An exposed helical leucine, surrounded by glutamates, lysines and a glutamine, marks this binding site on acetyl-CoA carboxylase from Paucilactobacillus nenjiangensis.

The target sequence, which may be a single domain of the enzyme, is: MEETVLTKKVEEDSEIILTRLKVLFKPKSQHRYHIDVVNNIYGKSYNFFFDVYHDKKRERSYPLHSIFNYKIEYLEQVLKLVKQETNLSMAFRGFEGQKWTSGKLIQRKDTHDSQSKG

The binder is an antibody Fv that starts as: VH: EVQLLESGGGLVQPGGSLRLSCAASGFDFEKHTMSWVRQAPGKGLEWVSAINDLDGSTYYADSVKGRFTISRDNSKNTLYLQMNSLRAEDTAVYYCAKLKGLSGYWGQGTLVTVSS VL: DIQMTQSPSSLSASVGDRVTITCRASQSIDDFLNWYQQKPGKAPKLLIYAADVLKSGVPSRFSGSGSGTDFTLTISSLQPEDFATYYCQQTYDVKSLTFGQGTKVEIK

Folding the sequences together gives this model.
Amino acid sequence: MEETVLTKKVEEDSEIILTRLKVLFKPKSQHRYHIDVVNNIYGKSYNFFFDVYHDKKRERSYPLHSIFNYKIEYLEQVLKLVKQETNLSMAFRGFEGQKWTSGKLIQRKDTHDSQSKG
Amino acid sequence: EVQLLESGGGLVQPGGSLRLSCAASGFDFEKHTMSWVRQAPGKGLEWVSAINDLDGSTYYADSVKGRFTISRDNSKNTLYLQMNSLRAEDTAVYYCAKLKGLSGYWGQGTLVTVSS
Amino acid sequence: DIQMTQSPSSLSASVGDRVTITCRASQSIDDFLNWYQQKPGKAPKLLIYAADVLKSGVPSRFSGSGSGTDFTLTISSLQPEDFATYYCQQTYDVKSLTFGQGTKVEIK
Repeated sequence: MEETVLTKKVEEDSEIILTRLKVLFKPKSQHRYHIDVVNNIYGKSYNFFFDVYHDKKRERSYPLHSIFNYKIEYLEQVLKLVKQETNLSMAFRGFEGQKWTSGKLIQRKDTHDSQSKG
Repeated sequence: EVQLLESGGGLVQPGGSLRLSCAASGFDFEKHTMSWVRQAPGKGLEWVSAINDLDGSTYYADSVKGRFTISRDNSKNTLYLQMNSLRAEDTAVYYCAKLKGLSGYWGQGTLVTVSS
Repeated sequence: DIQMTQSPSSLSASVGDRVTITCRASQSIDDFLNWYQQKPGKAPKLLIYAADVLKSGVPSRFSGSGSGTDFTLTISSLQPEDFATYYCQQTYDVKSLTFGQGTKVEIK
């Protein structure tokens, strides 16, 4: 009941991120791309950005979505769904010393090991 | 409402050719990788081919490489499968599908029968 | 290609039974695993994606578990409408989206 409502909200947040990503992601040579997840500890939100790099410098950052359900479990569920549709690497900022629900430390970079394109 | 509608199936002799079409509606077709999946009578699902949405890269099961060609026309929201050098083992219901991501969408299938 | 092996190939069960179907990948596929239900003459229907996420509208008696190479679909209390064939599919390698061979669930 509440889990069904929560799952629906997770899917909605994930779809907003993916929809904007599909519009913004236009791969070019000599460019690198990743999703940046910023922990706003003071505002109690998780903020998603699409970052474009050229020559190892960030050329542009585009806002994707903000999540206001400020629980690590909720963030994990959204990330799980986003990774089903994209193989872009992810960076985590503002999570220093924090752990996933598994107990593993949140690394600054979380790379999907698949060679998929999508 | 998402809809995938296959057409172009039928009876064909071994060595013959057939072209399948899949009309898509209810979602942003050009933003998604699309696949063909087949099922021989009384058998399981076999992934056949996919075409990537970003760069148009195509992928094929070993059983069909060199004989089948997947393509898409984003202006018509249509997926195609050109089947050449057909064999009896290609007899199956062919499904158009969106297999990756949060949603799995399937057409109702079109029957291809390869028989003398 | 990543080979997907389901077990068992078929099973017989009664309404109310707990049914467990397993799927094994030939290499780690993380949680990129879908489960489908197919009834005769119909297209497959997505039940579970991401190994354990129940698709909206699917009854809660269906659940998935596992990651890496070993995955399980469980039906906690089998209903008459659940007699069907079930397939797993890996979505880890988008260059070859392979299926398991299927598991037919029949009335005992």

All structures and binding effects described here are computed predictions, and none has been measured. Heavy- and light-chain residues carry the prefixes H: and L:, while target residues have none. Numbering runs sequentially along each chain.

In the starting model, that leucine, Leu81, lies against H:Leu102, L:Tyr49 and L:Val53. Salt bridges join H:Lys98 to Glu85, H:Asp53 to Lys22 and L:Asp52 to Lys80, and H:Leu54 reaches Phe25 in a target loop. Each trial mutates the best design so far and is compared with it.

Trial 1 changes H:Ser103 to Lys in CDR-H3, where the serine has no stable contact with the target. The mutation is predicted to be beneficial and is kept. The lysine forms a salt bridge with Glu15, probably because its long, positive side chain reaches a carboxylate that serine cannot. Elsewhere, H:Lys31 gains a hydrogen bond to the Lys22 backbone, and H:Leu102 loses its packing against Glu15.

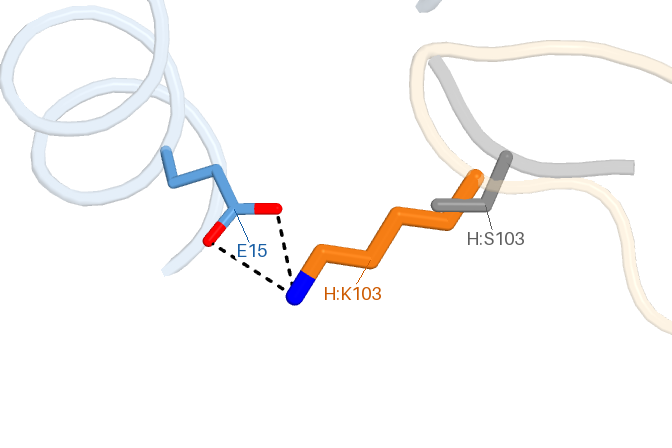
H:Ser103 to Lys beside Glu15, with the old side chain gray, the new one orange and the target blue. The close-ups each come from a single predicted structure, whose polar contacts are dashed; the text goes by what most predictions agree on, which may be fewer bonds.

Trial 2 combines H:Lys103 to Asn with L:Tyr49 to Phe. The lysine pairs with Glu15, and the framework tyrosine hydrogen-bonds to Glu11 while touching Leu81. The variant ranks far worse and is dropped. It cannot be placed reliably on the target, so its contacts are unknown. Both mutations remove a group that engages a glutamate, but their effects cannot be separated.

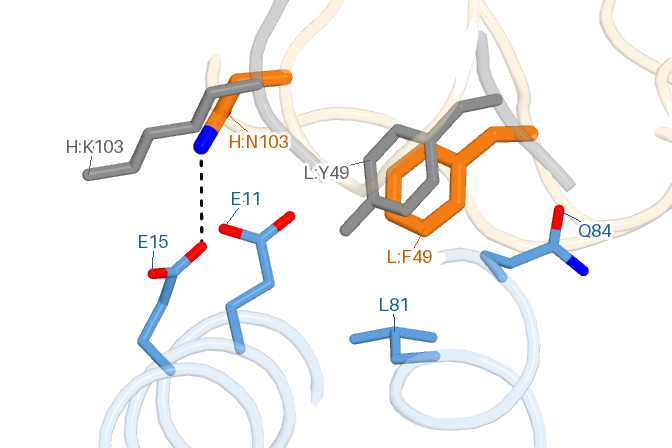
L:Tyr49 to Phe and H:Lys103 to Asn, with Glu11, Glu15, Leu81 and Gln84.

Trial 3 mutates H:Leu54 to Ile in CDR-H2, where the leucine now rests on Phe25 and Pro27. The change is predicted to be neutral, and leucine stays. Isoleucine touches the same residues, which suggests that this hydrophobic patch accepts either branching pattern.

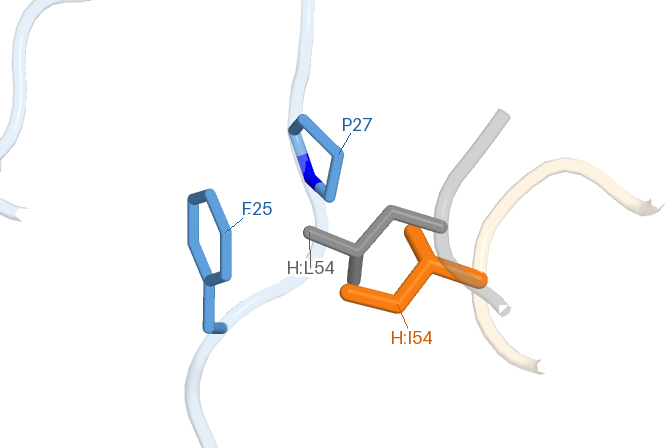
H:Leu54 to Ile next to Phe25 and Pro27.

Trial 4 pairs H:Lys103 to Arg with L:Asp31 to Asn. The lysine bridges to Glu15, while the CDR-L1 aspartate forms a salt bridge with Lys80 and a hydrogen bond with Gln84. Predicted affinity decreases sharply, and neither mutation is kept. No dependable model of the complex emerges. Arginine preserves its position's charge and asparagine does not, so lost attraction to Lys80 is plausible, though this pair cannot establish it.

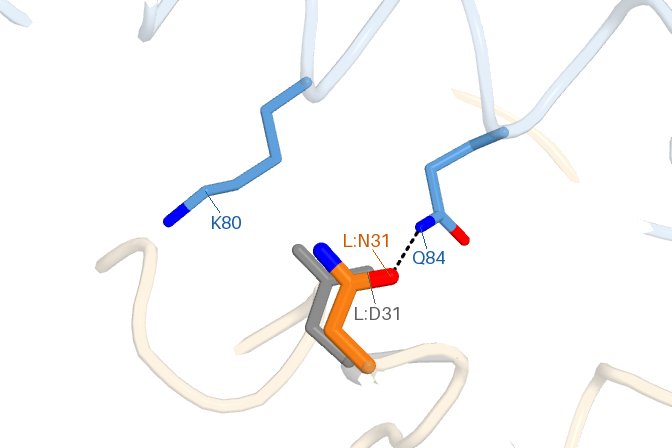
L:Asp31 to Asn beside Lys80 and Gln84.

Trial 5 changes H:Asp53 to Glu in CDR-H2 and L:Phe32 to Met in CDR-L1. The aspartate pairs with Lys22, and the phenylalanine lies against Gln84. This combination underperforms badly in silico and is discarded. Its binding geometry is uncertain. A longer acid may fit Lys22 less well, or a flexible methionine may be a poor substitute for a flat ring.

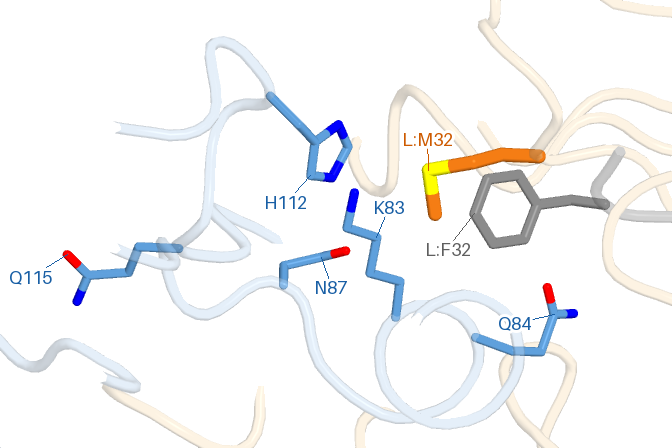
L:Phe32 to Met among target residues including Lys83, Gln84 and Gln115.

Trial 6 makes a single mutation, L:Phe32 to Trp, again replacing the ring that meets Gln84. It is predicted to be strongly deleterious, so phenylalanine remains. With no trustworthy placement to inspect, one can only infer that the larger indole does not suit the space beside Gln84.

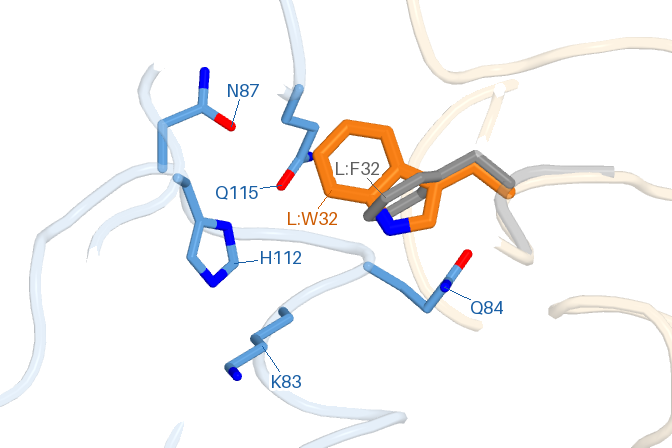
L:Phe32 to Trp overlaid on the earlier design's pose, near Lys83, Gln84 and Gln115.

Trial 7 changes H:Leu102 to Gln in CDR-H3. The leucine packs against Leu18 and Leu81, and its backbone hydrogen-bonds to Glu85. The variant ranks worse and is set aside. Glutamine touches Glu11 and Leu81 and hydrogen-bonds to Ser14, but the Leu18 and Glu85 contacts disappear. So do the H:Lys103 salt bridge and the H:Lys31 bond to the Lys22 backbone. A new polar contact apparently cannot repay the disturbance of a well-fitted hydrophobic one.

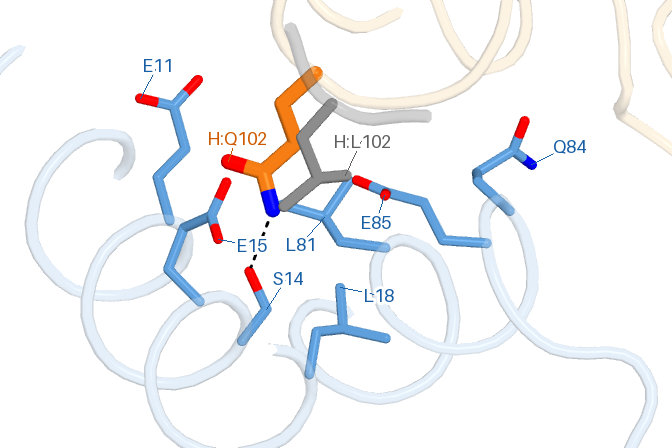
H:Leu102 to Gln, with surrounding residues including Ser14, Leu18, Leu81 and Glu85.

Trial 8 combines H:Asp53 to Gln with H:Lys100 to Gln. The aspartate bridges to Lys22, and the CDR-H3 lysine hydrogen-bonds to the Gln84 backbone. The pair is predicted to be highly damaging and is not retained. The model settles on no convincing arrangement. Each mutation neutralizes an interacting side chain, and either loss could matter.

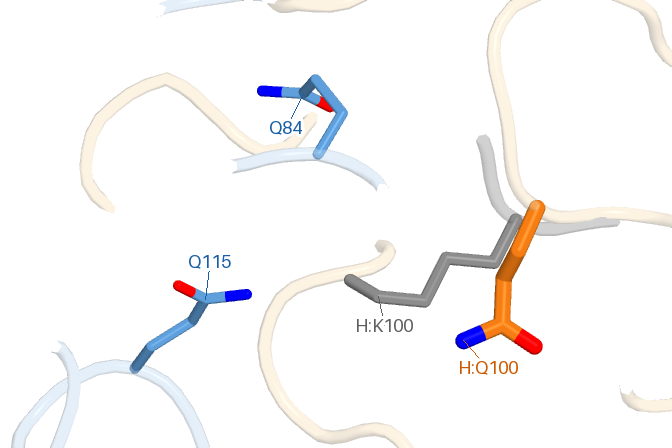
H:Lys100 to Gln overlaid on the earlier design's pose, with Gln84 and Gln115.

Trial 9 mutates L:Tyr49 to Met, replacing the residue that hydrogen-bonds to Glu11 and covers Leu81. The mutation is predicted to be tolerated, with no clear gain, and tyrosine stays. Methionine packs against both residues, L:Lys55 gains a salt bridge with Glu11, the H:Gly101 backbone bonds to Glu85, and H:Leu102 regains Glu15. These gains may be offset by H:Lys31 losing its packing on Lys22 and its bond to that residue's backbone, and by H:Leu54 leaving Phe25.

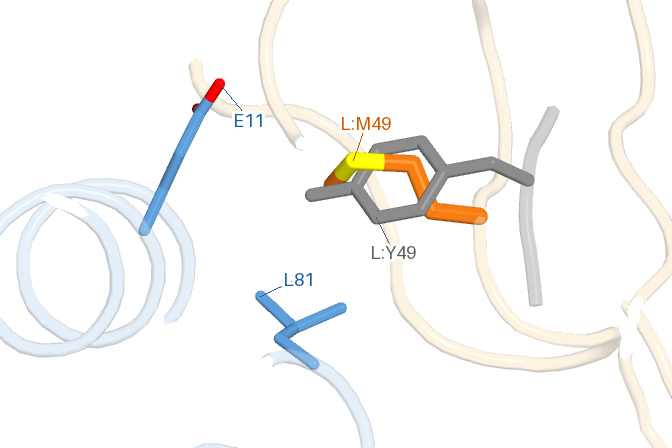
L:Tyr49 to Met beside Glu11 and Leu81.

Trial 10 changes L:Phe32 to Tyr, adding a hydroxyl to the ring on Gln84. Predicted affinity decreases steeply, and the mutation is dropped. Tyrosine nevertheless touches Lys83, Gln84 and Ser114, while H:Leu102 adds packing on Glu15 and L:Asp31 on Lys80. Only the H:Lys31 bond to the Lys22 backbone is lost. These contacts do not explain so large a decline.

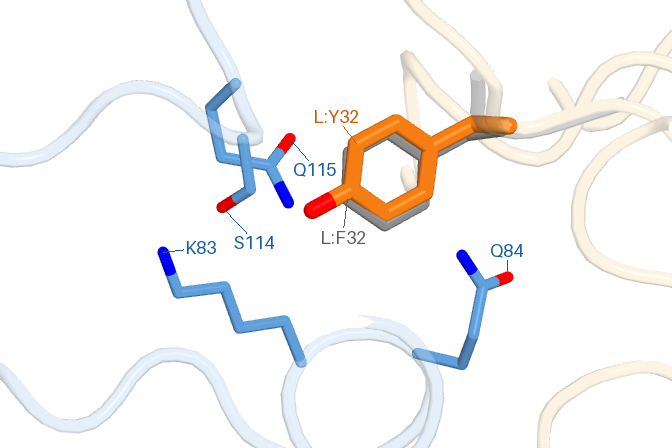
L:Phe32 to Tyr with Lys83, Gln84, Ser114 and Gln115.

Trial 11 joins H:Asp53 to Tyr with L:Phe32 to Tyr, altering the partners of Lys22 and Gln84. The design ranks far worse and is discarded. Its position on the target is unresolved. Because the light-chain mutation is predicted to be damaging alone, the result says little about tyrosine at H:53.

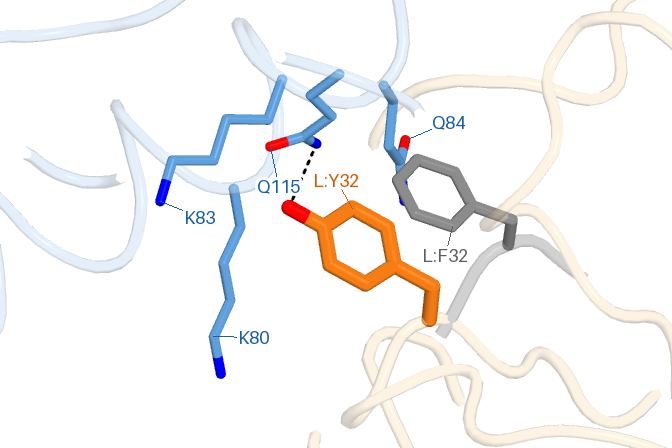
L:Phe32 to Tyr near Lys80, Lys83, Gln84 and Gln115.

Trial 12 tests H:Leu102 to Ile together with L:Asp31 to Gln. The leucine contacts Leu18, Leu81 and, through its backbone, Glu85, while the aspartate engages Lys80 and Gln84. The pair is predicted to be severely deleterious and is left behind. No reliable complex is obtained. Altered branching, lost charge or both could be responsible.

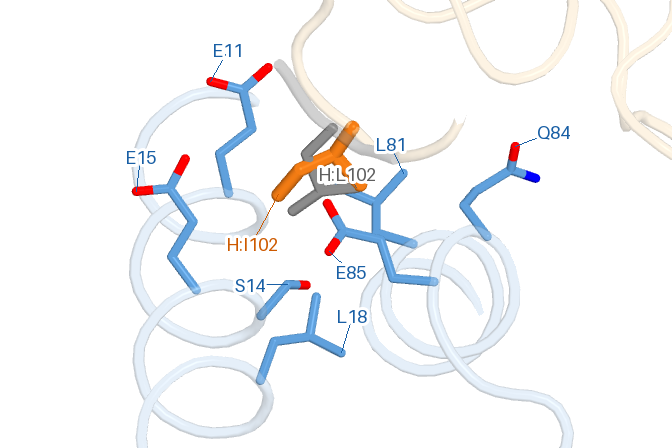
H:Leu102 to Ile amid residues including Glu15, Leu18, Leu81 and Glu85.

Trial 13 changes only H:Leu102 to Val, at the same contact with Leu18, Leu81 and Glu85. The variant underperforms by a wide margin in silico, so leucine is retained. Its contacts cannot be assigned with confidence. Valine is shorter and, like isoleucine, branches next to the backbone. Taken with the glutamine result, this suggests that the position needs leucine's reach and shape as well as its hydrophobicity.

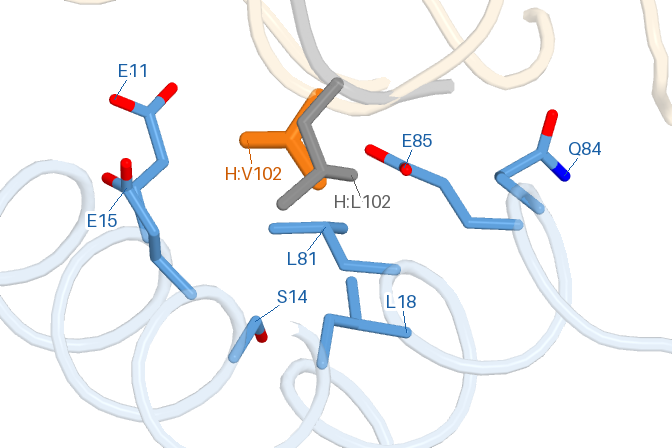
H:Leu102 to Val, with neighbors including Leu18, Leu81 and Glu85.

Trial 14 combines H:Lys31 to Leu in CDR-H1 with L:Tyr49 to Ile. The lysine packs against and hydrogen-bonds with Lys22, and the tyrosine contacts Glu11 and Leu81. The pair is predicted to be advantageous and becomes the best design so far. H:Leu31 keeps the packing and its own backbone bond to Lys22, though the side-chain bond is lost. L:Ile49 touches Leu81 but leaves Glu11, which pairs with L:Lys55, and H:Leu102 regains Glu15. Removing a positive charge beside Lys22 may relieve repulsion, and the new salt bridge may help, but neither mutation can be credited alone.

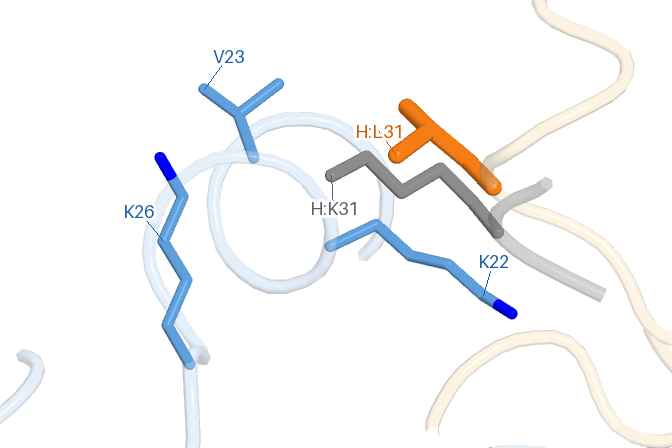
H:Lys31 to Leu beside Lys22, Val23 and Lys26.

Trial 15 pairs H:Lys103 to Arg with L:Ser56 to Tyr in CDR-L2. In the current model the lysine has no persistent contact, while the serine hydrogen-bonds to Glu11 through both backbone and side chain. Predicted affinity is essentially unchanged, and the pair is not adopted. Arginine only grazes Glu11, Glu12 and Glu15. Tyrosine keeps the backbone bond and rests against Thr4 and Lys8, perhaps an even trade for serine's side-chain bond.

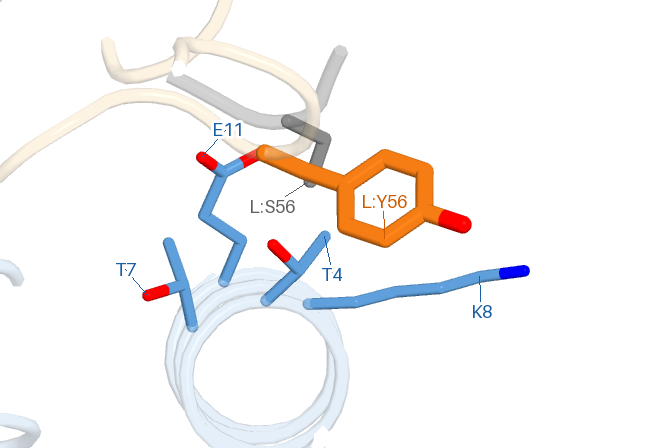
L:Ser56 to Tyr with Thr4, Thr7, Lys8 and Glu11.

Trial 16 changes L:Ala50 to Tyr in CDR-L2 and L:Asp93 to Tyr in CDR-L3. The alanine sits against Lys80 and Gln84, whereas the aspartate has no lasting target contact. The variant ranks far worse and is dropped. It yields no credible bound structure. Crowding by a large ring in place of a methyl group is a reasonable guess, although the L:93 mutation may contribute.

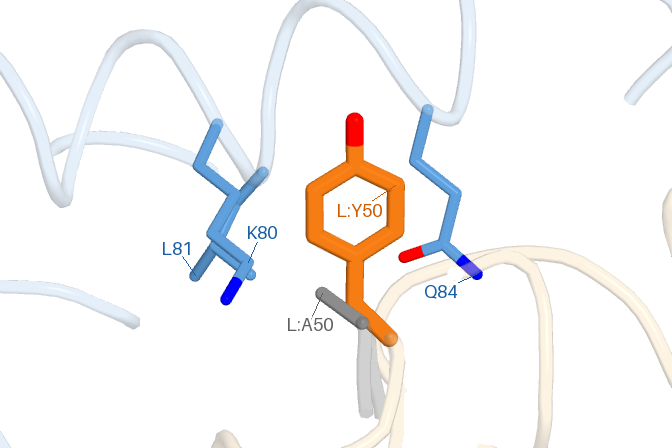
L:Ala50 to Tyr beside Lys80, Leu81 and Gln84.

Trial 17 mutates L:Lys55 to Arg and L:Ser56 to Asp, neighbors in CDR-L2. The lysine packs against Glu11 and forms a salt bridge with it, and the serine hydrogen-bonds to the same glutamate. The variant outperforms the best design so far in silico, and both mutations are kept. Arginine maintains the salt bridge, aspartate gives up Glu11 and merely brushes Lys8, and L:Ile49 loses Leu81. Arginine may pair better with the carboxylate, or aspartate may attract Lys8, but the contacts alone do not account for the gain.

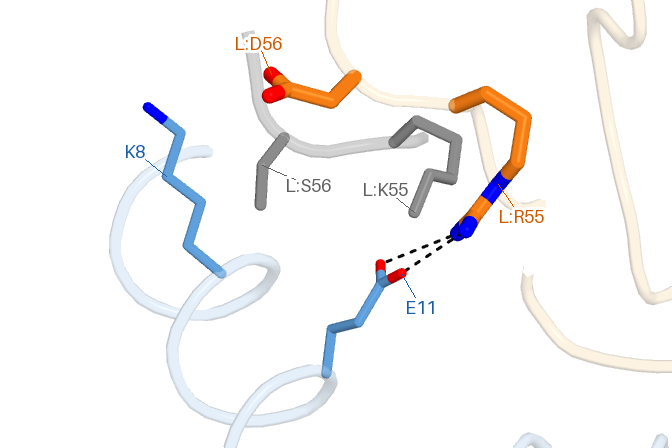
L:Lys55 to Arg and L:Ser56 to Asp, with Lys8 and Glu11.

This design is the best overall. It carries H:Lys31 to Leu, H:Ser103 to Lys, L:Tyr49 to Ile, L:Lys55 to Arg and L:Ser56 to Asp. It ranks far better than the start, and its interface is predicted with moderate confidence.

Its sequence is: VH: EVQLLESGGGLVQPGGSLRLSCAASGFDFELHTMSWVRQAPGKGLEWVSAINDLDGSTYYADSVKGRFTISRDNSKNTLYLQMNSLRAEDTAVYYCAKLKGLKGYWGQGTLVTVSS VL: DIQMTQSPSSLSASVGDRVTITCRASQSIDDFLNWYQQKPGKAPKLLIIAADVLRDGVPSRFSGSGSGTDFTLTISSLQPEDFATYYCQQTYDVKSLTFGQGTKVEIK

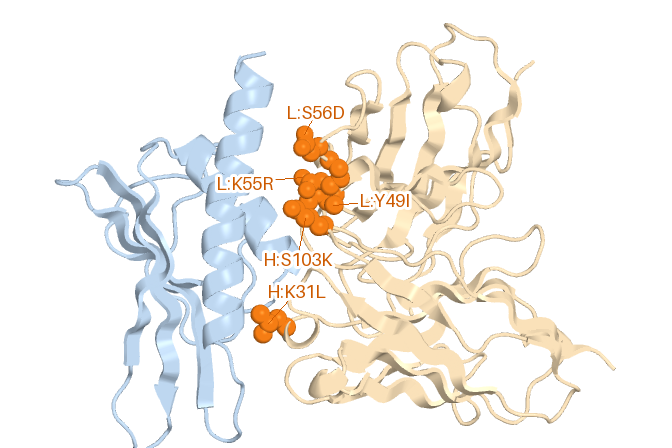
The whole final complex, with the target pale blue, the binder pale orange and the side chains that differ from the start as orange spheres.

Against this target, the predictions favor a closely fitted hydrophobic center surrounded by complementary charges. Leucine at H:102 spans Leu18 and Leu81, supported by L:Val53 on Leu81. Positive side chains at H:98, H:103 and L:55 meet Glu85, Glu15 and Glu11, respectively, with lysine at H:103 the only gain shown in isolation. L:Asp52 pairs with Lys80, and H:Lys100 bonds to the Gln84 backbone. Aliphatic side chains suit H:54 on Phe25 and Pro27, and are accommodated at H:31 and L:49.

The predictions argue against a shorter or polar residue at H:102, and against enlarging the phenylalanine at L:32, even by a hydroxyl. More tentatively, since the evidence comes from paired mutations, they favor keeping L:50 small and retaining the aspartates at L:31 and H:53, although neither aspartate is a steady contact in the final model.